Engineer: A valine on one strand of the target lies where two helices of our 91-residue minibinder meet it. The target is large ribosomal subunit protein bL21 from Candidatus Dojkabacteria.

Target sequence: MKKSDKFAVIKINNAQFKVEEGSVVETNRLAGNEGDKMDITEVLLLSDSGKVSVGTPYVEKATVKAEIVEHIRGEKIRMMTYKAKARSRRRVGHRQELTKVKITKIS

Starting binder: GLEEELFDLLIEAVLGIREAVEAGKVPMSAKDLNELMEEPSEEELAKGITKAFKKAMKIMRKYGIPEADEYEKRFKTLMKELEKELKEKNQ

A model of the two together, with the target as the first chain:
């Protein structure tokens, strides 16, 4: 099905995220300021209208552009990754520094 | 839709294999992994997804990747729902 024409699975801070353009993800604190732009080249998989490229380790010539939205503090650590939702429920009673990142372009 | 959910599950399985390849546990090339994903075609999409999924499960079981049972259970559930949906449309 082709409702979402393009998505990618990316790696940020050793966590994996399935993202589309406009997605906002929360990852461990990143360096930089709100509004800073970044290129993510650690792209594990790219799907464009059902055409899939799998990276070993990364999809060649794929780039995901993103922007730092804000830095926040989490209440408790939760494993919030594409794979972690399927496999792990470790929680540590410890506050974690996080960064919200908005995906602006997948190419 | 149910076909999209099936495709997403196939993607999860393939990423699991990719991780095992990266860890040196599964001897597959980039070409082999990408060919696995060529099976879903625009015609009869569910059949192509099913064929690719079965190949992925064979790989997972061959190399001892434990998630295969979970993925097969989820896939069976989705396929039963899709078959029901298609039967209702054709009847």

Analyst: That valine is target V54. All structures and binding changes here are computed predictions, not laboratory measurements. Residues belong to the binder unless we call them the target's.

Engineer: R18 lies against target L44, V54 and G55 and hydrogen-bonds to the target backbone at G55 and P57. N34 bonds to the backbone of target V54. Is R18W with N34Q worth pursuing?

Analyst: No, predicted binding is far worse, with no reliable pose. Tryptophan probably cannot reproduce arginine's backbone bonds, though the longer glutamine may also fit poorly.

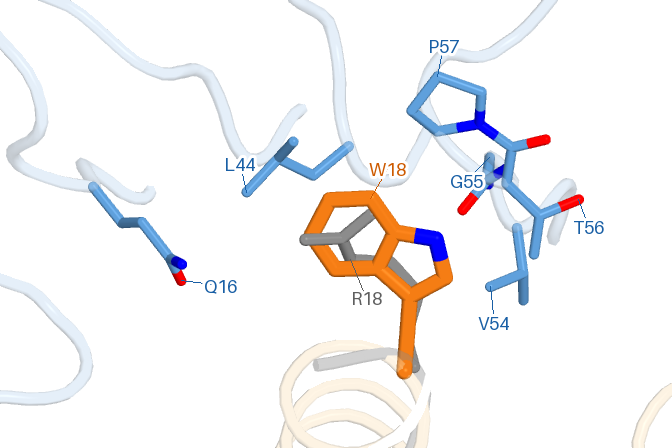
R18W overlaid on the earlier pose near target L44, V54, G55 and P57, with the old side chain gray, the new orange and target residues blue. Each close-up shows one of several predicted models, with close polar atoms joined by dashes; the text goes by what most predictions agree on, which may be fewer bonds.

Engineer: M37 touches target V52, and L45 touches target M1. Is M37F with L45F better, worse or the same?

Analyst: Better, as predicted binding goes, and it becomes the working design. F37 reaches both target V52 and V54, while F45 has no stable contact and L15 loses target Y82. The ring at 37 plausibly covers the valines better, but neither mutation is tested alone.

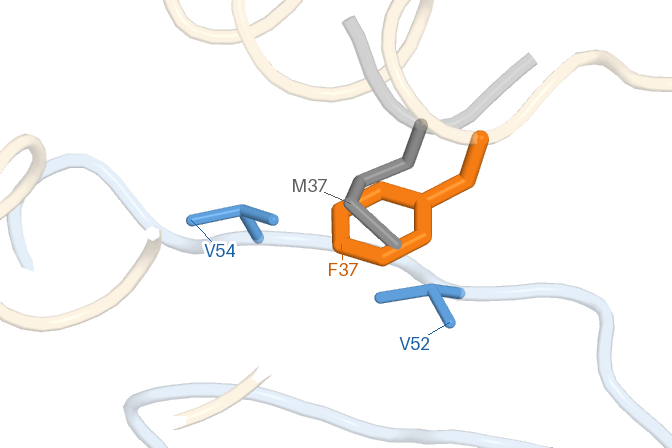
M37F beside target V52 and V54.

Engineer: E4 now forms a salt bridge with target K3, and R18 keeps its backbone bonds. Does E4Y with R18L hold on more tightly?

Analyst: Seemingly not; its modelled grip loosens sharply, and its placement is uncertain. Leucine's side chain cannot hydrogen-bond and tyrosine lacks the charge, so either loss could matter.

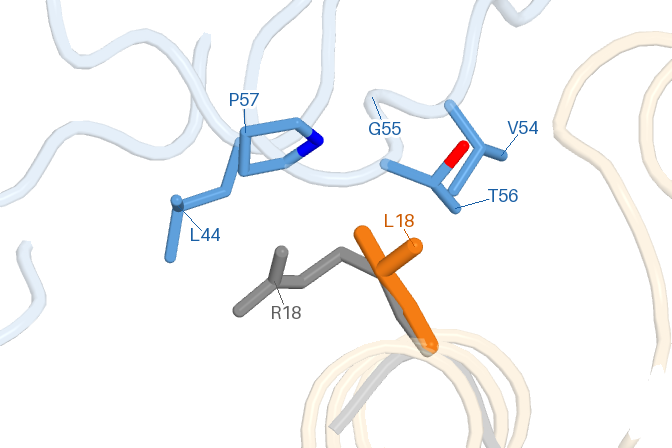
R18L on the earlier pose, near target L44, G55 and P57.

Engineer: V14 and L33 both rest on target V54. True or false: V14R with L33I changes binding very little.

Analyst: False; predicted binding deteriorates greatly, and no clear pose emerges. Arginine may bury a charge against the valine, and isoleucine's branching may disturb the packing.

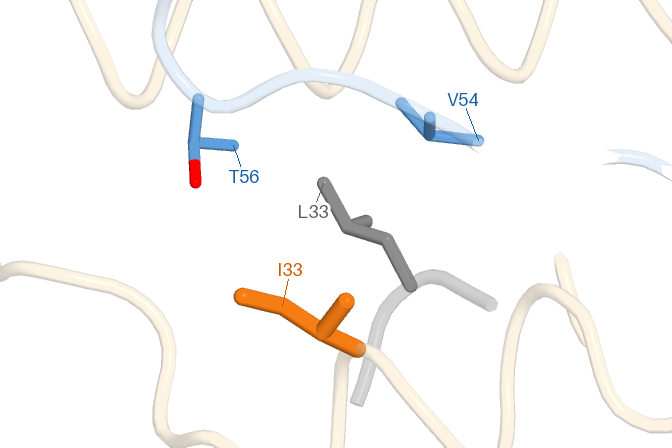
L33I on the earlier pose, near target V54 and T56.

Engineer: E4 pairs with target K3, while N34 touches target S53 and bonds to target V54. Is E4W with N34W worth pursuing?

Analyst: No, it is expected to bind far worse, and it has no dependable pose. Bulky rings are probably poor substitutes for a salt bridge and a close backbone bond.

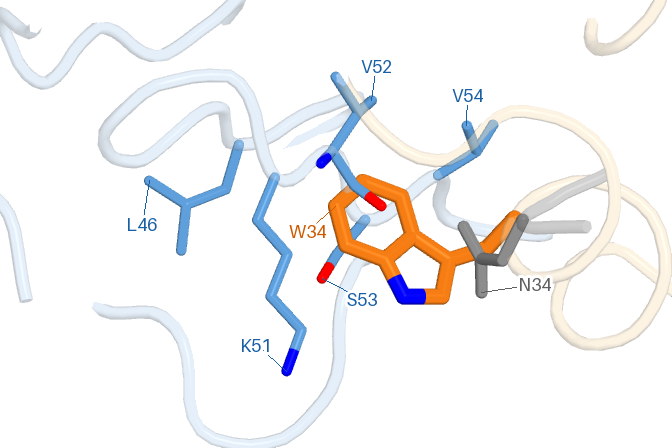
N34W on the earlier pose, near target V52, S53 and V54.

Engineer: L33R with N34F replaces two neighbours of target V54. Better, worse or the same?

Analyst: Far worse in the prediction, with no trustworthy contacts. The pair puts charge at a hydrophobic contact and removes a hydrogen-bonding amide, likely mismatching the strand in both places.

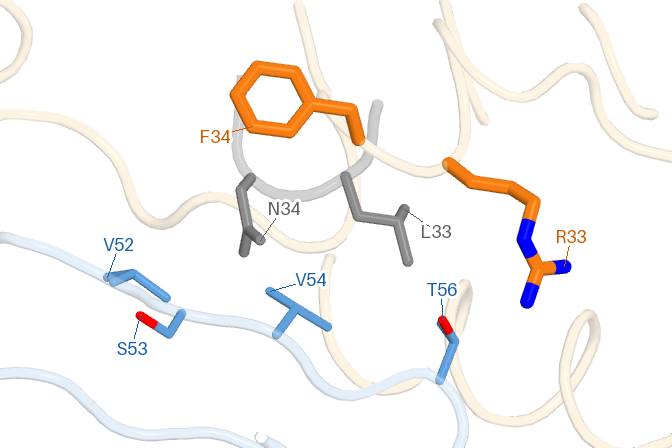
N34F and L33R on the earlier pose, near target S53, V54 and T56.

Engineer: I11 sits against target F7 and L45, and E4 pairs with target K3. Does E4P with I11Q grip more tightly?

Analyst: Seemingly not; the computed grip is much looser and the pose unresolved. Glutamine brings a polar group to a greasy patch, while proline removes a charge and may distort the first helix.

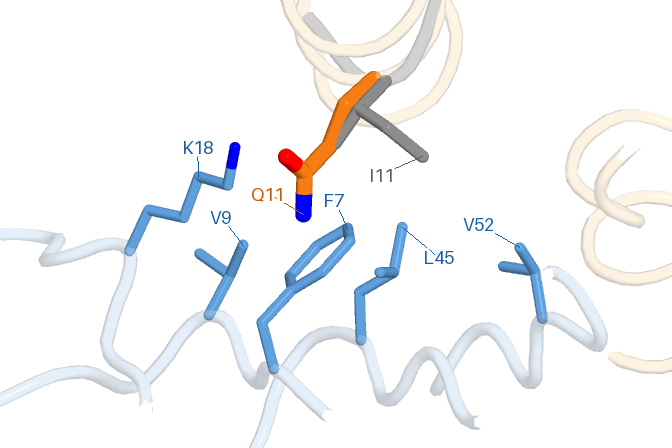
I11Q on the earlier pose, near target F7, V9 and L45.

Engineer: A30 only grazes target V54 and T56, and L33 leans on that valine. True or false: A30M with L33M makes little difference.

Analyst: False; modelled binding falls steeply, without a convincing pose. There may be too little room for two long side chains.

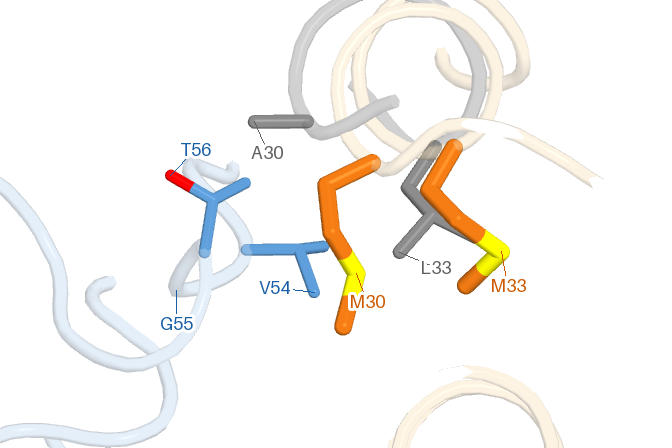
A30M and L33M beside target V54, G55 and T56.

Engineer: The binder's F7 touches the target's F7 and V52, and I11 touches target F7 and L45. Is F7Y with I11Y worth taking further?

Analyst: No, predicted binding is far weaker, and the binder's position is unclear. Tyrosine at 11 is the bigger change in shape and may crowd the patch, although this pair cannot establish that.

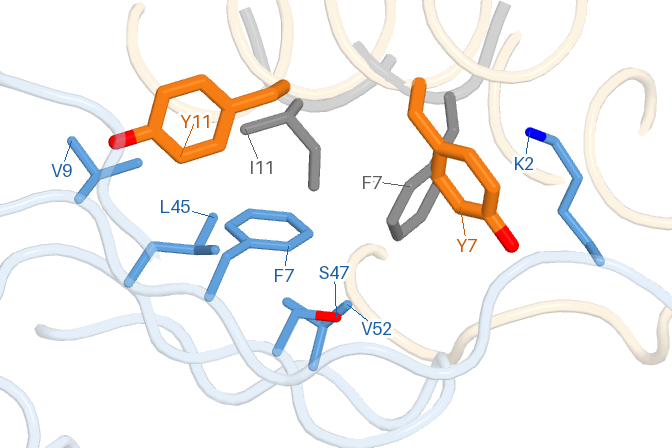
I11Y and F7Y on the earlier pose, near target F7, L45 and V52.

Engineer: I11M alters that same contact, and L15I alters one with target V9 and L45. Together, are they better, worse or the same?

Analyst: Much worse, by prediction, with no settled pose. Both residues stay hydrophobic, which suggests that shape matters here as well as greasiness.

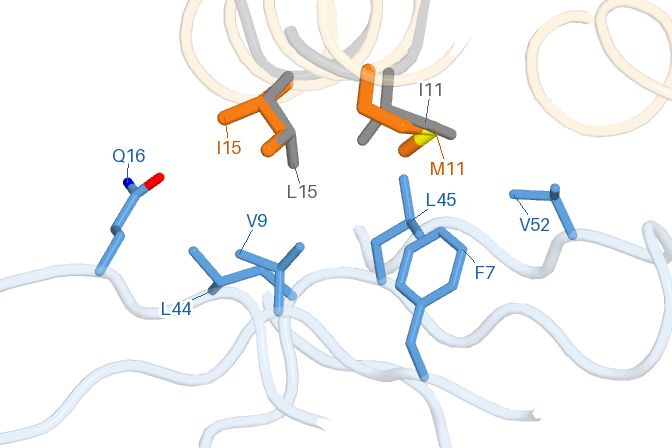
I11M and L15I on the earlier pose, near target F7, V9 and L45.

Engineer: E22 lies against target P57, while E44, in a loop, has no lasting contact. Does E22L with E44N hold on more tightly?

Analyst: Seemingly yes; predicted binding improves, and this becomes the working design. L22 covers target T56 and P57, while N44 makes no stable contact. R18 shifts its packing from target G55 to P57, and I11 loses target L45. Leucine probably suits the proline ring better than a charged glutamate does, though E44N may contribute.

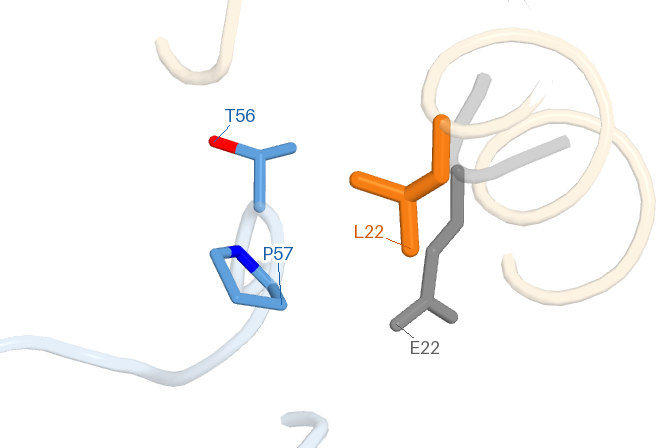
E22L beside target T56 and P57.

Engineer: L15 meets target V9 and L45, and N34 still bonds to target V54. True or false: L15R with N34D leaves binding much as it is.

Analyst: False; computed binding deteriorates badly, leaving no credible pose. Arginine likely resists burial, and aspartate cannot donate a hydrogen bond as asparagine can.

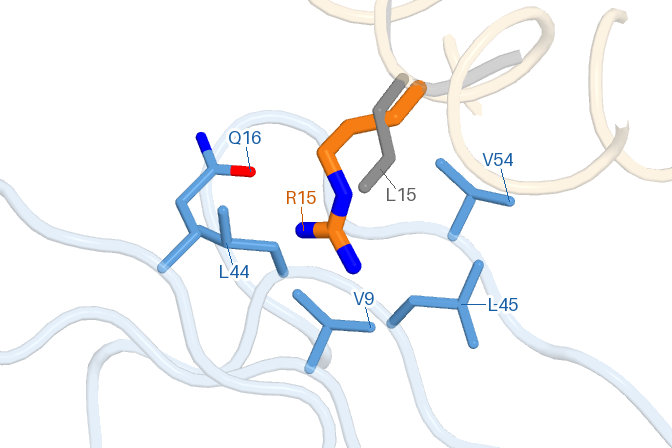
L15R on the earlier pose, near target V9, L44 and L45.

Engineer: L22 covers target T56 and P57, and L33 covers target V54. Is L22R with L33A worth pursuing?

Analyst: No, expected binding is far worse, and the contacts cannot be read reliably. Adding charge at 22 and shortening 33 probably removes useful hydrophobic cover.

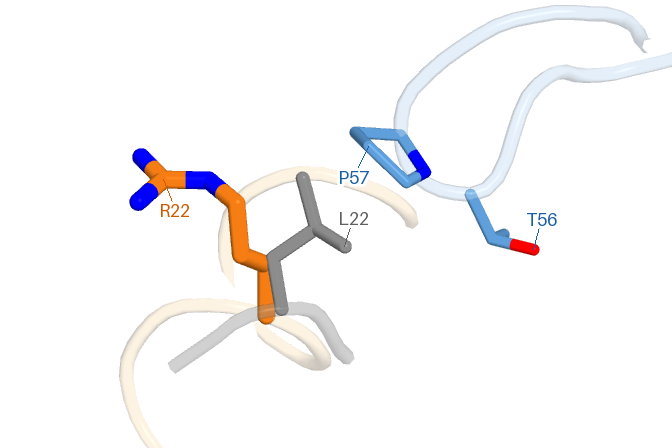
L22R on the earlier pose, near target T56 and P57.

Engineer: R18 bonds to target G55 and P57, and F45 touches target M1 in the current working design. Is R18M with F45V better, worse or the same?

Analyst: Far worse as modelled, with no secure placement. Methionine keeps much of arginine's reach but lacks its hydrogen-bond donors, a likely cost. The smaller residue at 45 may also hurt.

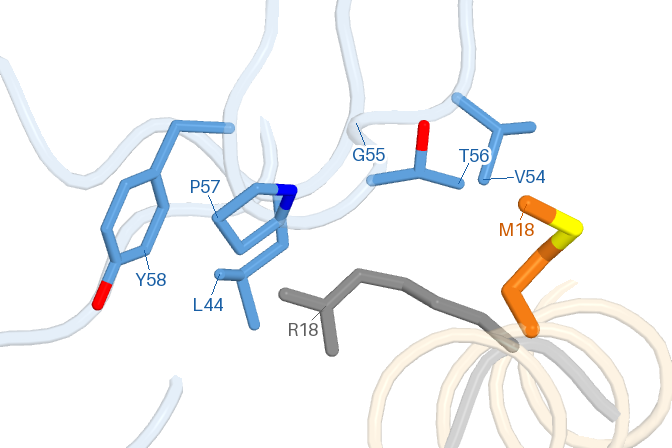
R18M on the earlier pose, near target L44, G55 and P57.

Engineer: R18 also lies along target L44, V54 and P57, sharing the valine with L33. Does R18N with L33W tighten the hold?

Analyst: Seemingly not; the predicted hold weakens greatly, and the pose is doubtful. Asparagine is polar but probably too short to reach the loop backbone, and tryptophan may crowd the valine.

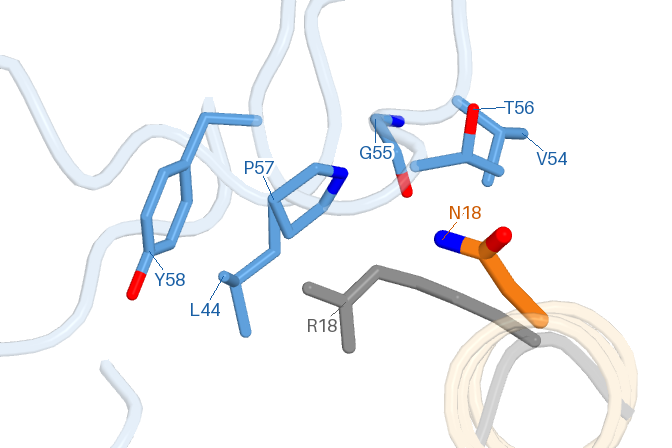
R18N on the earlier pose, near target V54, G55 and P57.

Engineer: A30 skims target V54 and T56, while N34 touches target S53 and bonds to target V54. True or false: A30D with N34I changes little.

Analyst: False; predicted binding drops sharply. D30 still only brushes the target. I34 lies against target V52, S53 and V54 without the backbone bond, and R18 loses target V54. Extra packing apparently fails to replace that bond, though the new charge could also be costly.

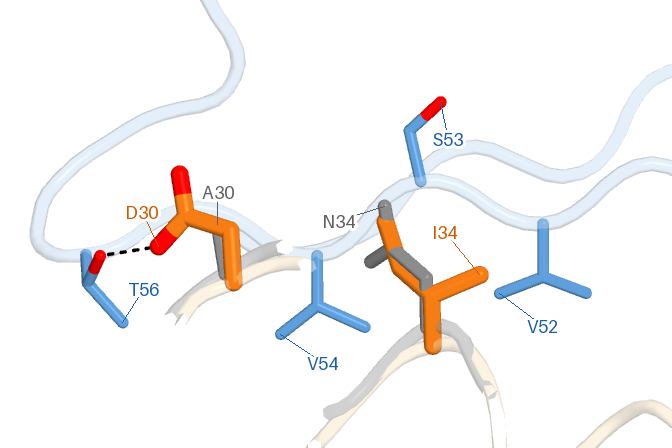
N34I and A30D beside target V52, S53, V54 and T56.

Engineer: L22F changes the contact with target T56 and P57, and L33D the one with target V54. Is that mutant worth pursuing?

Analyst: No, it is computed to bind far worse, with no well-defined pose. A carboxylate against valine is probably unfavorable, so the ring at 22 is hard to judge.

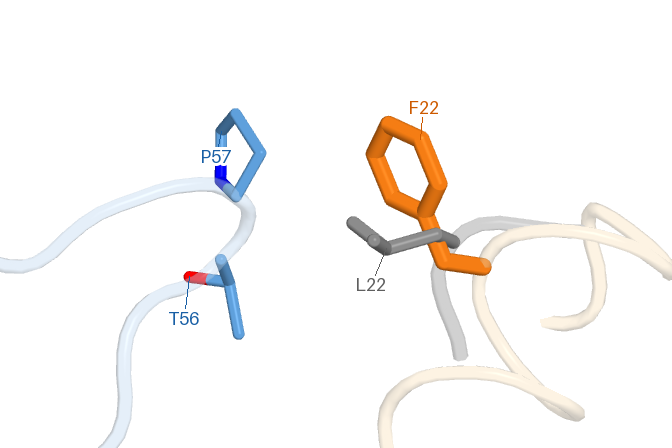
L22F on the earlier pose, near target T56 and P57.

Engineer: At those same contacts, is L22Y with L33F better, worse or the same?

Analyst: Much worse in predicted binding, and the arrangement is uncertain. Flat, bulky rings may not fit where one or both leucines do.

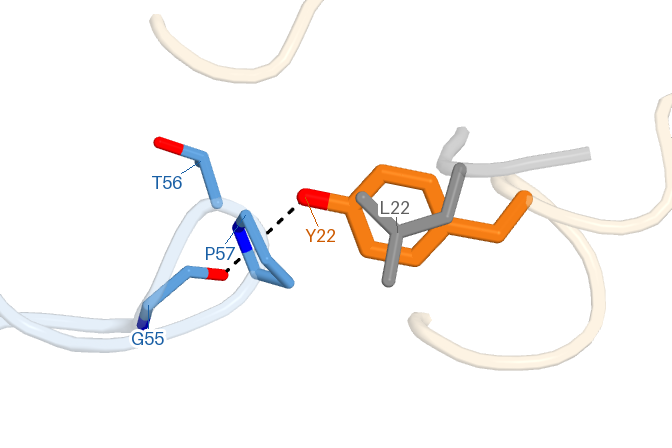
L22Y beside target G55, T56 and P57.

Engineer: The binder's F7 now touches target M1 and F7, while P40, in a loop, has no consistent contact. Does F7Y with P40V hold on more tightly?

Analyst: Seemingly yes; the modelled grip improves, making this the working design. Y7 rests on target F7, and V40 has no stable contact. I11 regains target L45, while F37 loses target V54. These contacts do not clearly explain the gain. They do show that Y7 can fit, which points toward I11Y as the trouble in the earlier tyrosine pair.

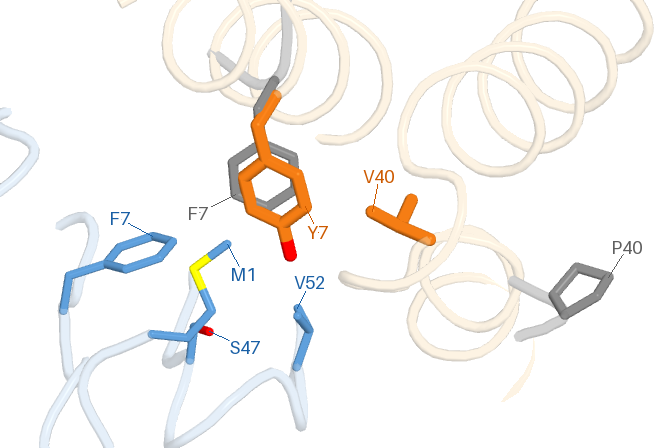
F7Y and P40V with target M1, F7, S47 and V52.

Engineer: Which design is best overall?

Analyst: That one, carrying F7Y, E22L, M37F, P40V, E44N and L45F. Its predicted binding is far better than the start's, and its interface is modelled with confidence.

Final binder: GLEEELYDLLIEAVLGIREAVLAGKVPMSAKDLNELFEEVSEENFAKGITKAFKKAMKIMRKYGIPEADEYEKRFKTLMKELEKELKEKNQ

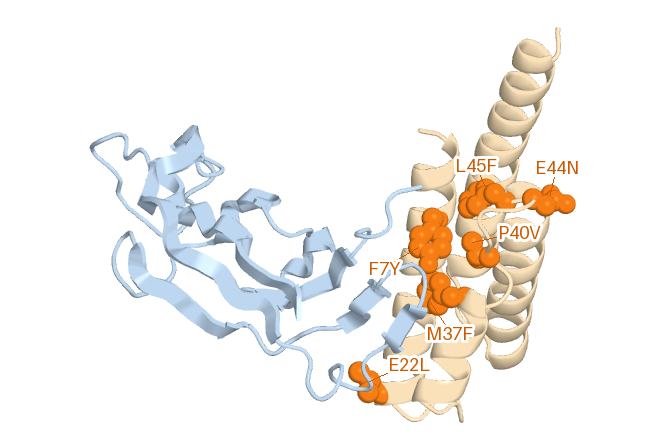
The final complex, with the target pale blue, the binder pale orange and side chains that differ from the start as orange spheres.

Engineer: So what does this target want from a binder?

Analyst: The predictions favor closely fitted hydrophobic side chains over its strands: Y7 on target F7, I11 on target F7 and L45, L15 on target V9 and L45, L33 on target V54, and F37 on target L45 and V52. Leucine at 22 extends that cover to the target's loop at T56 and P57.

They also favor keeping the polar anchors. R18 bonds to the target backbone at G55 and P57, and N34 does so at target V54. E4 and D8 both form salt bridges with target K18 in the final model.

Mutants that replace R18 or N34, put charged or polar residues at 11, 14, 15 or 33, or even reshape the hydrophobic residues at 11, 15 or 33 all fare far worse in the predictions. Because the mutations come in pairs, these are patterns to avoid, and the share of each residue remains an inference.